# Tuning an antibody Fv against a DUF4314 domain-containing protein

Target, a bacterial DUF4314 domain-containing protein: MSNKTSKFRPGDIVRVLNGVRDPDFQANIGGWSGKVEEVDLIEDGSWLYTIVWDQDTLSVAGDDYESECERNNLDFERIYLEEKDLELIIISGSDNNDSFLA

Starting Fv, with heavy chain (HC) and light chain (LC) each numbered sequentially: VH: EVQLQESGPSLVKPSQTLSLTCSVTGDSITDGRWSWIRKFPGNKLEYMGYISSGGSTNYHPSLKSRISITRDTSKNQYYLQLNSVTTEDTATYYCARNSLQYWGQGTSVTVSS VL: DIVLTQSPATLSVTPGDSVSLSCRASQSVRIFLHWYQQKSHESPRLLIKYISESLSGIPSRFSGSGSGTDFTLSINSVETEDFGMYFCQQDHFKPSTFGGGTKLEIK

Predicted complex (target, then binder):
């Protein structure tokens, strides 16, 4: 196992930086937030984060995002993003205020 | 370390409901994604579905009309129910966490009259 | 559903041989391709995530490569404990699907 340490950990609440788009069909996801479910090192040495969208984000994303995911056979509740696209809101294990406007 | 263990009947009659339990230790089922996978005779694997950390579910489309994945967070257990089984549901059933790095040992289920 | 075609179905080798197992997807699954080993009467064991990332405790003789639709699991100098089934899995599109497997057996 590499000694490299990821910036975020499972359970952290993160927000997508402004300007970031969904890598599959380019929906604007800047400002969306969710919980880190998994953290994986990938071939180029970067960290890949599995993020489960919080309920406020799913509400803002609305039927259009869900329909586009369904049309493309993609899970609309979760996304995979790199470290450079994210910022920390809440560290894992704290009581959180995860009501968050996208 | 996270450990998962399946339990339930090894023999179920056609048209009945198959009910399995996955008991989890070493982590809370309110964190992560908790899946059911089955392996048919002939070594074919099928991803059946999952229950997420928040309790929402996602099911294989071919099973959606008869599958239910639920949980009891106080027992740290999650469950598979598969209604109206046929002999084609004979398989080894596994529970697993997240991107399938932690698996239970599997439980063999035969559907036979 | 995304079809993963594994070849060959059976690969008979002598310990010490180096081998490559193929997995081809019916459309691009990007990086979301994983490899599993399953020995008789055991649970599947995740070997490789995201094409090439080995899990902790996996022998270095296992490596993964490929991109998009064509993926390879390589085993340098097969050992006797390596015999068994090997499956690829895509987890990009739902439903997640597995390949039909390659049986690695002693010649």
């Amino acid at each position: 196992m590499s000694n490299k340490t990821s910036k975020f950990r499972p359970g952290d609440i993160v927000r997508v930086l402004n300007g970031v788009r969904d890598p599959d069909f380019q929906a604007n996801i800047g400002g969306w937030s969710g919980k880190v479910e998994e953290v994986d090192l990938i071939e180029d040495g970067s960290w890949l984060y599995t993020i489960v969208w919080d309920q406020d984000t799913l509400s803002v994303a609305g039927d259009d995002y869900e329909s586009e995911c369904e049309r493309n056979n993609l899970d609309f509740e979760r996304i995979y993003l790199e470290e450079k696209d994210l910022e920390l809101i809440i560290i894992s294990g704290s009581d959180n205020n995860d009501s968050f406007l996208a | 370390e996270v450990q998962l263990q399946e339990s339930g009947p090894s023999l179920v009659k056609p048209s009945q409901t198959l009910s399995l339990t996955c008991s989890v230790t070493g982590d809370s089922i309110t964190d992560g994604r908790w899946s059911w996978i089955r392996k048919f005779p002939g070594n074919k694997l099928e991803y059946m579905g999952y229950i997420s950390s928040g309790g929402s579910t996602n099911y294989h489309p071919s099973l959606k009309s008869r599958i239910s994945i639920t949980r009891d967070t106080s027992k740290n257990q999650y469950y598979l129910q598969l209604n109206s089984v046929t002999t084609e549901d004979t398989a080894t059933y596994y529970c697993a966490r997240n991107s399938l790095q932690y698996w239970g040992q599997g439980t063999s289920v035969t559907v036979s009259s | 559903d995304i079809v993963l075609t594994q070849s060959p179905a059976t690969l008979s080798v002598t310990p010490g041989d180096s081998v490559s197992l193929s997995c081809r997807a019916s459309q691009s699954v990007r990086i979301f391709l994983h490899w599993y080993q399953q020995k008789s009467h055991e649970s599947p064991r995740l070997l490789i995530k995201y094409i090439s990332e080995s899990l902790s405790g996996i022998p270095s003789r296992f490596s993964g490569s490929g991109s998009g639709t064509d993926f390879t699991l390589s085993i340098n100098s097969v050992e006797t404990e390596d015999f068994g089934m090997y499956f690829c899995q895509q987890d990009h599109f739902k439903p997640s699907t597995f390949g039909g497997g390659t049986k690695l057996e002693i010649k």

Every structure, gain, loss and neutral effect described here is computed rather than measured.

## The acidic strand and neighbouring loops

Trial 1. What is the expected outcome of HC R33K + LC Y50K?

Result: Binding is predicted to be far weaker, so the starting design stays. HC Arg33 originally forms a salt bridge with target Glu37, while LC Tyr50 hydrogen-bonds to target Asp40 and lies against Ile42 and Leu48. The variant cannot be placed reliably, so its contacts are unknown. Positive charge alone seems insufficient on this acidic surface.

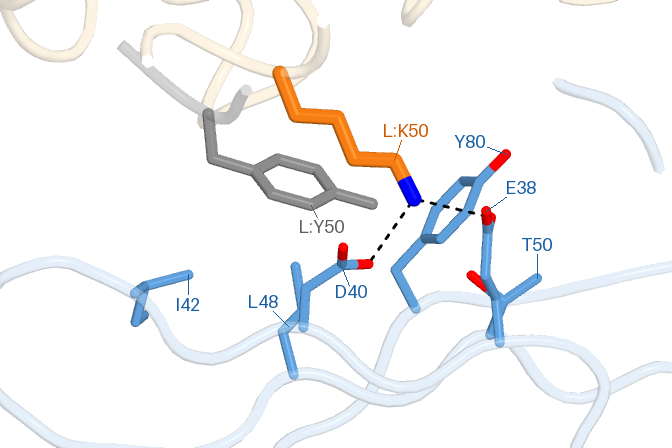
LC Y50K (old side chain gray, new orange) with target residues in blue, including Asp40, Ile42 and Leu48. Each close-up shows one of several predicted models, with close polar atoms joined by dashes; some don't hold up in repeat predictions, and the text doesn't count them.

Trial 2. Does HC R33E + LC E53Y cost any binding?

Result: Yes, the predicted loss is large, and both mutations are dropped. HC Glu33 puts an acid where arginine paired with target Glu37, and LC Tyr53 enlarges a residue resting on target Leu41. Repulsion is plausible, but the modelled complex is too uncertain to show it.

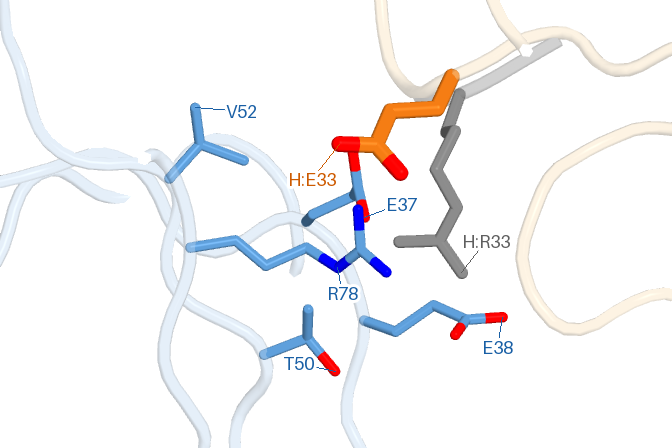
HC R33E, overlaid on the earlier design's pose, with target Glu37, Glu38 and Arg78.

Trial 3. What would you expect from LC I31T + LC Y50N?

Result: Expect weaker binding, so neither is kept. LC Thr31 loses isoleucine's contact with target Ile42. LC Asn50 only grazes target Asp40 and Ile42, without tyrosine's hydrogen bond or reach to Leu48. The smaller polar residues probably leave this hydrophobic patch poorly covered.

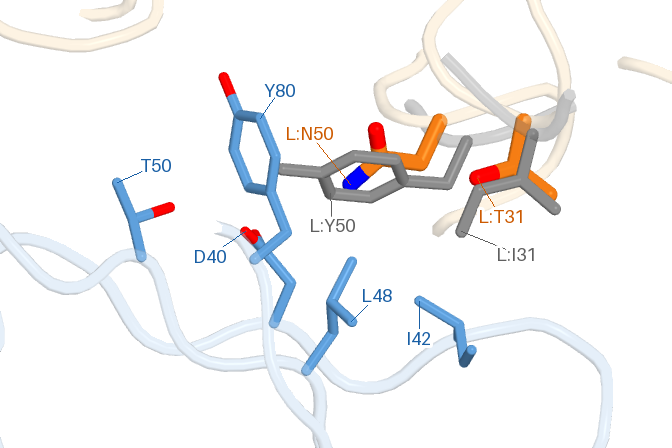
LC I31T + LC Y50N with target Asp40, Ile42 and Leu48.

Trial 4. Is HC N58Q + LC K94T bad news for binding?

Result: Neither good nor bad, by prediction, and the pair is not adopted. HC residue 58 skims target Asp75 either way. LC Thr94 trades lysine's packing against target Asn73 and Leu74 for another hydrogen bond to Asn73, perhaps an even exchange. The bond between their backbones persists.

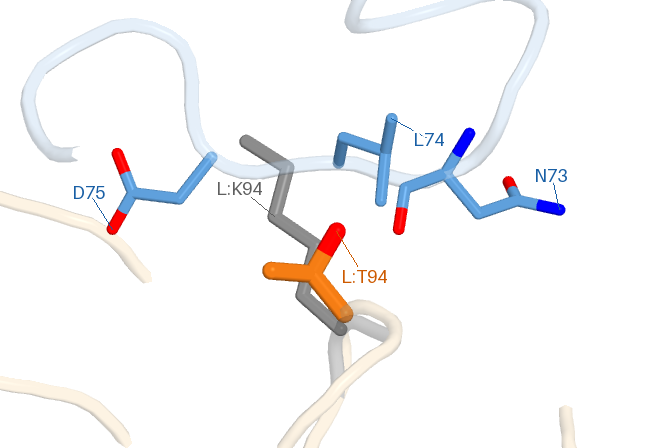
LC K94T with target Asn73, Leu74 and Asp75.

Trial 5. How should HC R33Q + HC S56K compare with the best design so far?

Result: Predicted binding is impaired, and the pair is discarded. HC Gln33 exchanges the salt bridge to target Glu37 for hydrogen bonds to Asp75 and Arg78. HC Lys56 lies against target Phe76 and Glu77 but loses serine's hydrogen bond to Glu77. Either mutation could be responsible.

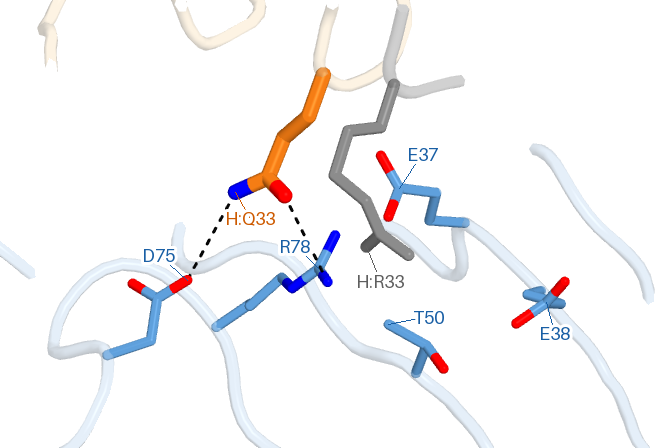
HC R33Q with target Glu37, Asp75 and Arg78.

Trial 6. Is there a binding cost to HC G32Y + LC K49Y?

Result: Yes, a large computed one, so neither stays. HC Tyr32 reaches target Pro10, where glycine only brushed Glu37. LC Tyr49, a framework position, gives up lysine's salt bridges to target Glu38 and Asp40 and hardly meets Leu41. Losing those charge pairs is the likelier cause, though it is not tested alone.

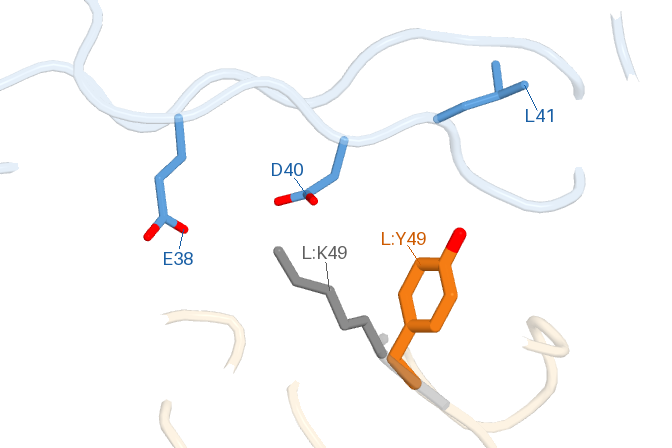
LC K49Y with target Glu38, Asp40 and Leu41.

Trial 7. What would you expect if HC S99L + LC Y50I were applied?

Result: Expect much weaker binding, and both are set aside. HC Leu99 touches target Glu38 but cannot make serine's hydrogen bond. LC Ile50 retains only target Ile42 among tyrosine's partners, and HC Tyr50 loses its hydrogen bonds to target Asp75 and Arg78. Aliphatic side chains seem poor partners for the strand's carboxylates.

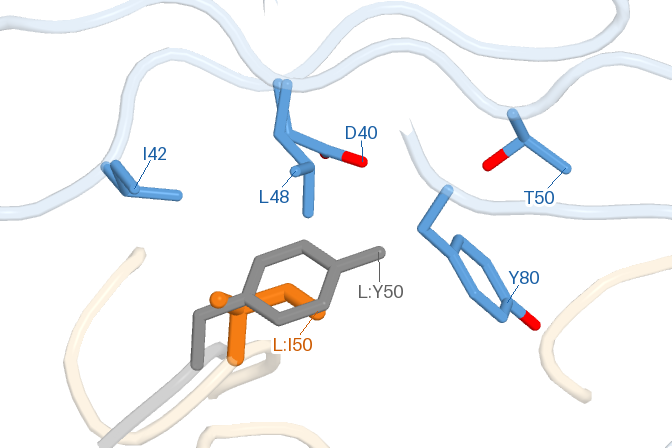
LC Y50I with target Asp40, Ile42 and Leu48.

Trial 8. Would HC R33Y + LC E53Y be bad news?

Result: Yes, predicted binding falls sharply, and the pair is rejected. HC Tyr33 packs against target Glu37 and Arg78, but a backbone hydrogen bond replaces the salt bridge to Glu37. LC Tyr53 keeps the contact with target Leu41, so suspicion falls mainly on the missing arginine.

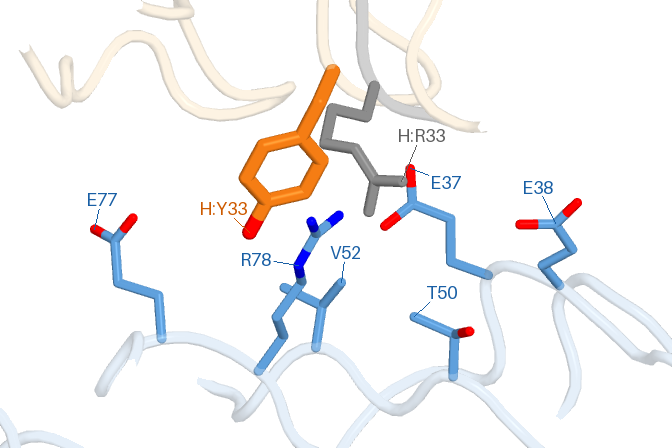
HC R33Y with target Glu37 and Arg78.

Trial 9. What is the expected outcome of HC S56H + LC H92W?

Result: Modelled binding is comparable, so the starting design remains. Hydrogen bonds give way to packing at both sites: HC His56 against target Glu77, and LC Trp92 against target Asp24, extending to Leu74 and Tyr80. The added surface may offset the lost polar contacts.

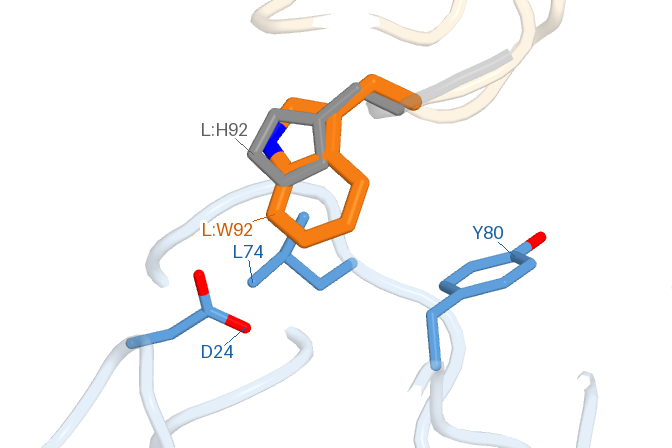
LC H92W with target Asp24, Leu74 and Tyr80.

Trial 10. Does HC R33H + LC F32L cost anything?

Result: Yes, much predicted binding is lost, and neither is retained. HC His33 hydrogen-bonds to target Glu37 and Arg78, but this mostly neutral residue forms no salt bridge. LC Leu32 still meets target Tyr80, without phenylalanine's ring. Lost charge, lost aromatic packing or both may matter.

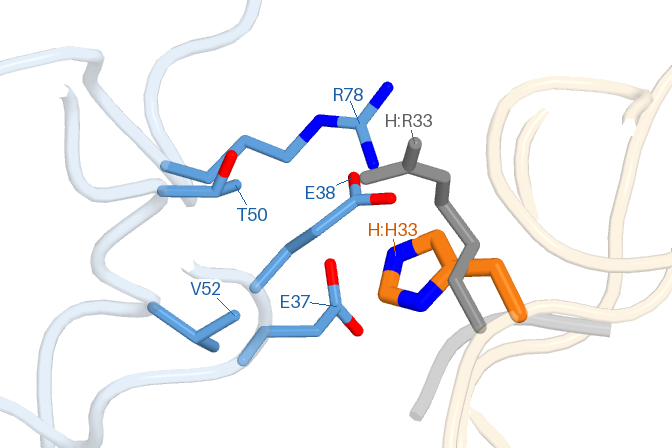
HC R33H with target Glu37 and Arg78.

## CDR-H2 and CDR-L3 against the target loops

Trial 11. What would you expect from HC S56R + LC K94L?

Result: Expect stronger binding, making this the best design so far. HC Arg56 replaces serine's hydrogen bond to target Glu77 with a salt bridge and lies against Phe76. LC Leu94 preserves the backbone bond to target Asn73 and packing with Leu74 and Asp75. Elsewhere, HC Ser52 gains a hydrogen bond to target Glu77, while HC Arg33 loses its bridge to target Glu37. Better pairing with Glu77 may explain the gain, though neither mutation is isolated.

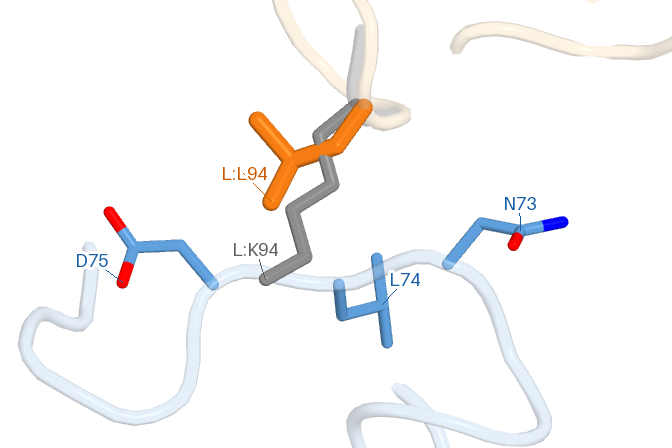
LC K94L with target Asn73, Leu74 and Asp75.

Trial 12. Is adding HC G54S + LC H92R bad news for binding?

Result: No, the prediction is good news, and both carry forward. HC Ser54 hydrogen-bonds to target Glu77, where glycine had no lasting contact. LC Arg92 turns histidine's hydrogen bond with target Asp24 into a salt bridge. Each offers a suitable partner to a carboxylate, so both may contribute.

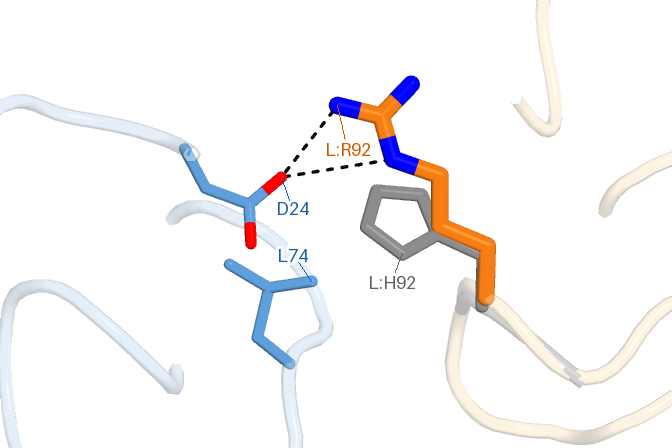
LC H92R with target Asp24 and Leu74.

## Around CDR-L2 and CDR-H2

Trial 13. How should HC L100Y + LC E53D compare with the best design so far?

Result: Binding is predicted to weaken, so both are dropped. HC residue 100 makes no stable target contact in either form. The shorter LC Asp53 loses glutamate's packing against target Leu41 and Ile42 and sits near Asp40. Repulsion is plausible, although HC Tyr100 could act indirectly.

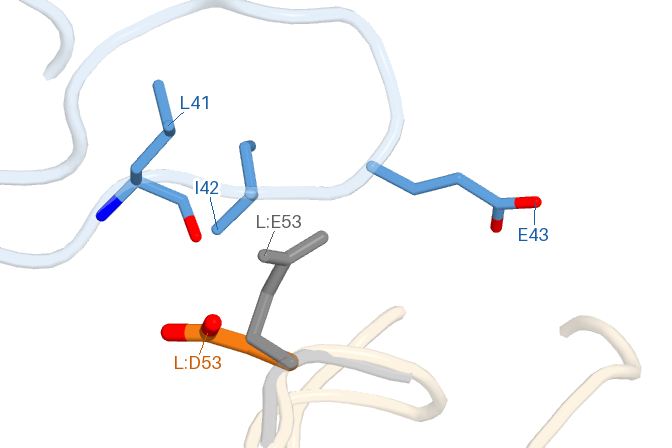
LC E53D with target Leu41, Ile42 and Glu43.

Trial 14. Does HC S52G cost any binding?

Result: No, computed binding holds, though without a gain the mutation is not kept. Glycine removes serine's hydrogen bond to target Glu77. That bond appears dispensable, perhaps because HC Ser54 and HC Arg56 already engage the same residue.

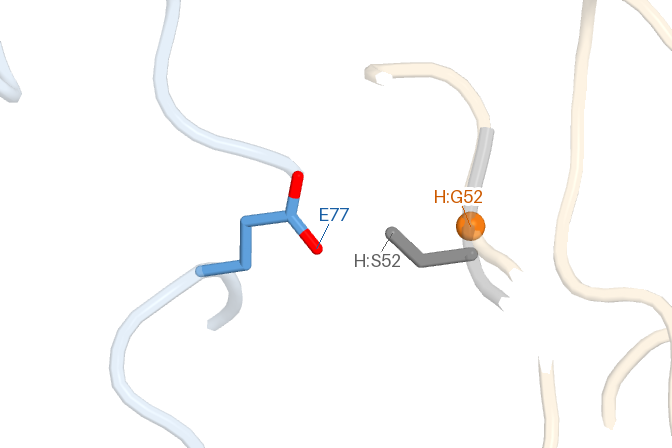
HC S52G with target Glu77.

Trial 15. What would you expect from LC Y50E alone?

Result: Expect weaker binding, so tyrosine stays. In the best design so far, LC Tyr50 spans target Asp40, Ile42 and Leu48. Glutamate loses both hydrophobic partners and puts a negative charge beside Asp40, which LC Glu53 now also approaches. Lost packing and repulsion probably act together.

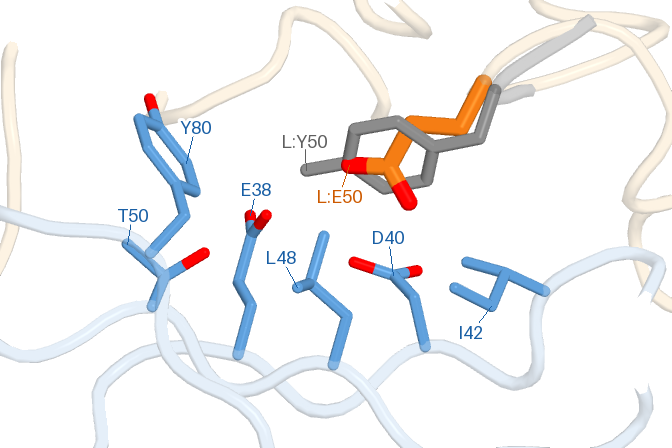
LC Y50E with target Asp40, Ile42 and Leu48.

Trial 16. Would HC S52L + LC Y50F be bad news?

Result: Yes, modelled binding declines, and neither is adopted. HC Leu52 swaps serine's hydrogen bond for packing against target Glu77 and Arg78. LC Phe50 keeps tyrosine's packing partners. The contacts give no clear explanation, since that hydrogen bond appears dispensable. Leucine among charged groups or the missing tyrosine hydroxyl could be the cause.

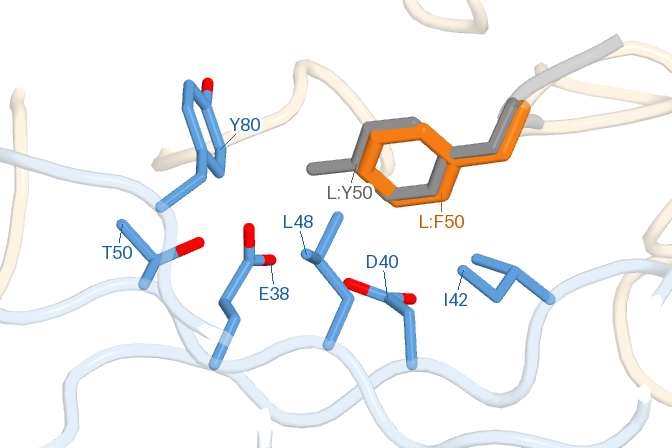
LC Y50F with target Asp40, Ile42 and Leu48.

Trial 17. What is the expected outcome of HC G32N + LC E53A?

Result: Predicted binding is comparable, and the best design so far is unchanged. HC Asn32, like glycine, only brushes target Glu37. LC Ala53 gives up most of glutamate's contact with target Leu41 and Ile42, suggesting that this packing contributes little.

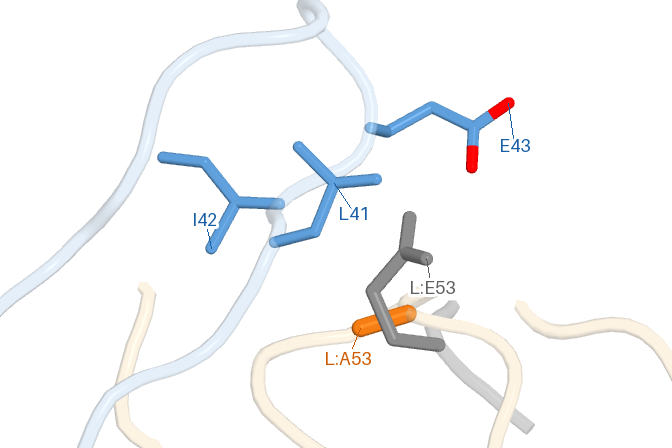
LC E53A with target Leu41, Ile42 and Glu43.

Trial 18. Is there a binding cost to HC S52K?

Result: No, predicted binding improves, and the mutation is kept. Where serine hydrogen-bonded to target Glu77, HC Lys52 packs against Asp75 and Glu77 and forms salt bridges with both. HC Arg33 also gains bridges to target Glu37 and Glu38. A long, positive side chain apparently supplies what serine, glycine and leucine cannot.

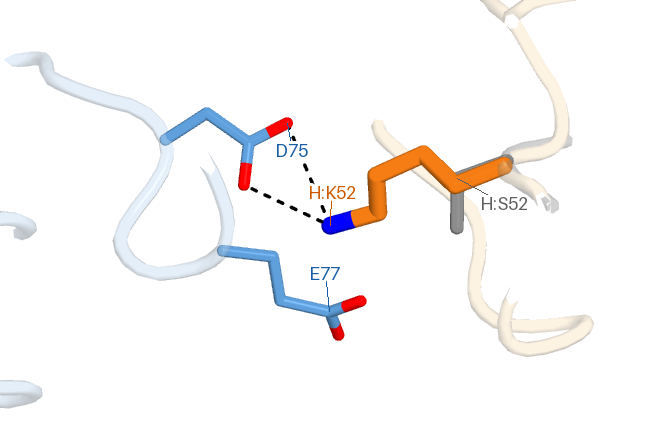
HC S52K with target Asp75 and Glu77.

## The whole interface

The overall best design carries HC S52K + HC G54S + HC S56R + LC H92R + LC K94L. It is predicted to bind far better than the starting Fv, with a confidently modelled interface.

Its sequence: VH: EVQLQESGPSLVKPSQTLSLTCSVTGDSITDGRWSWIRKFPGNKLEYMGYIKSSGRTNYHPSLKSRISITRDTSKNQYYLQLNSVTTEDTATYYCARNSLQYWGQGTSVTVSS VL: DIVLTQSPATLSVTPGDSVSLSCRASQSVRIFLHWYQQKSHESPRLLIKYISESLSGIPSRFSGSGSGTDFTLSINSVETEDFGMYFCQQDRFLPSTFGGGTKLEIK

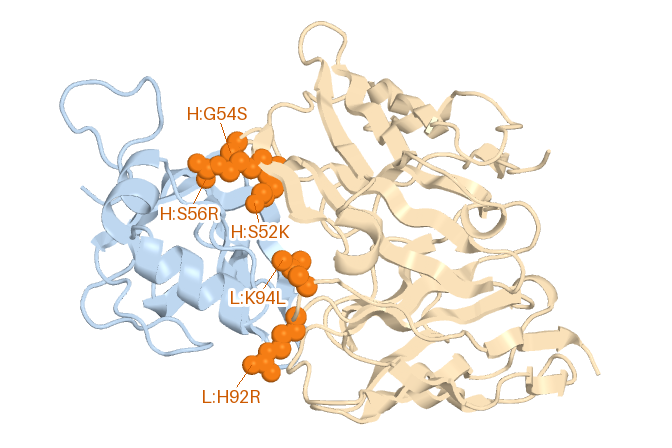
The final complex, target pale blue and binder pale orange, with mutated side chains as orange spheres.

The predictions favor long, positive side chains placed within reach of the target's acidic loops. HC Lys52, pairing with target Asp75 and Glu77, has the clearest support because it is tested alone. HC Arg56 and HC Ser54 at target Glu77, LC Arg92 at target Asp24, and LC Leu94 along target Asn73 to Asp75 each arrive in a successful pair.

Along the acidic strand, the predictions favor keeping the charges of HC Arg33 and LC Lys49 and the hydroxyl of HC Ser99, facing target Glu37, Glu38 and Asp40, although this evidence comes from paired mutations. They also favor tyrosine at LC 50, covering target Asp40, Ile42 and Leu48: every variant replacing it fares worse. LC Ile31 and LC Phe32 add hydrophobic packing against target Ile42 and Tyr80, respectively.

The predictions disfavor bringing acids close to target Asp40, uncovering Ile42 and Leu48, and replacing the strand's charged partners with neutral ones. They favor added positive charge where it meets a carboxylate without sacrificing existing packing.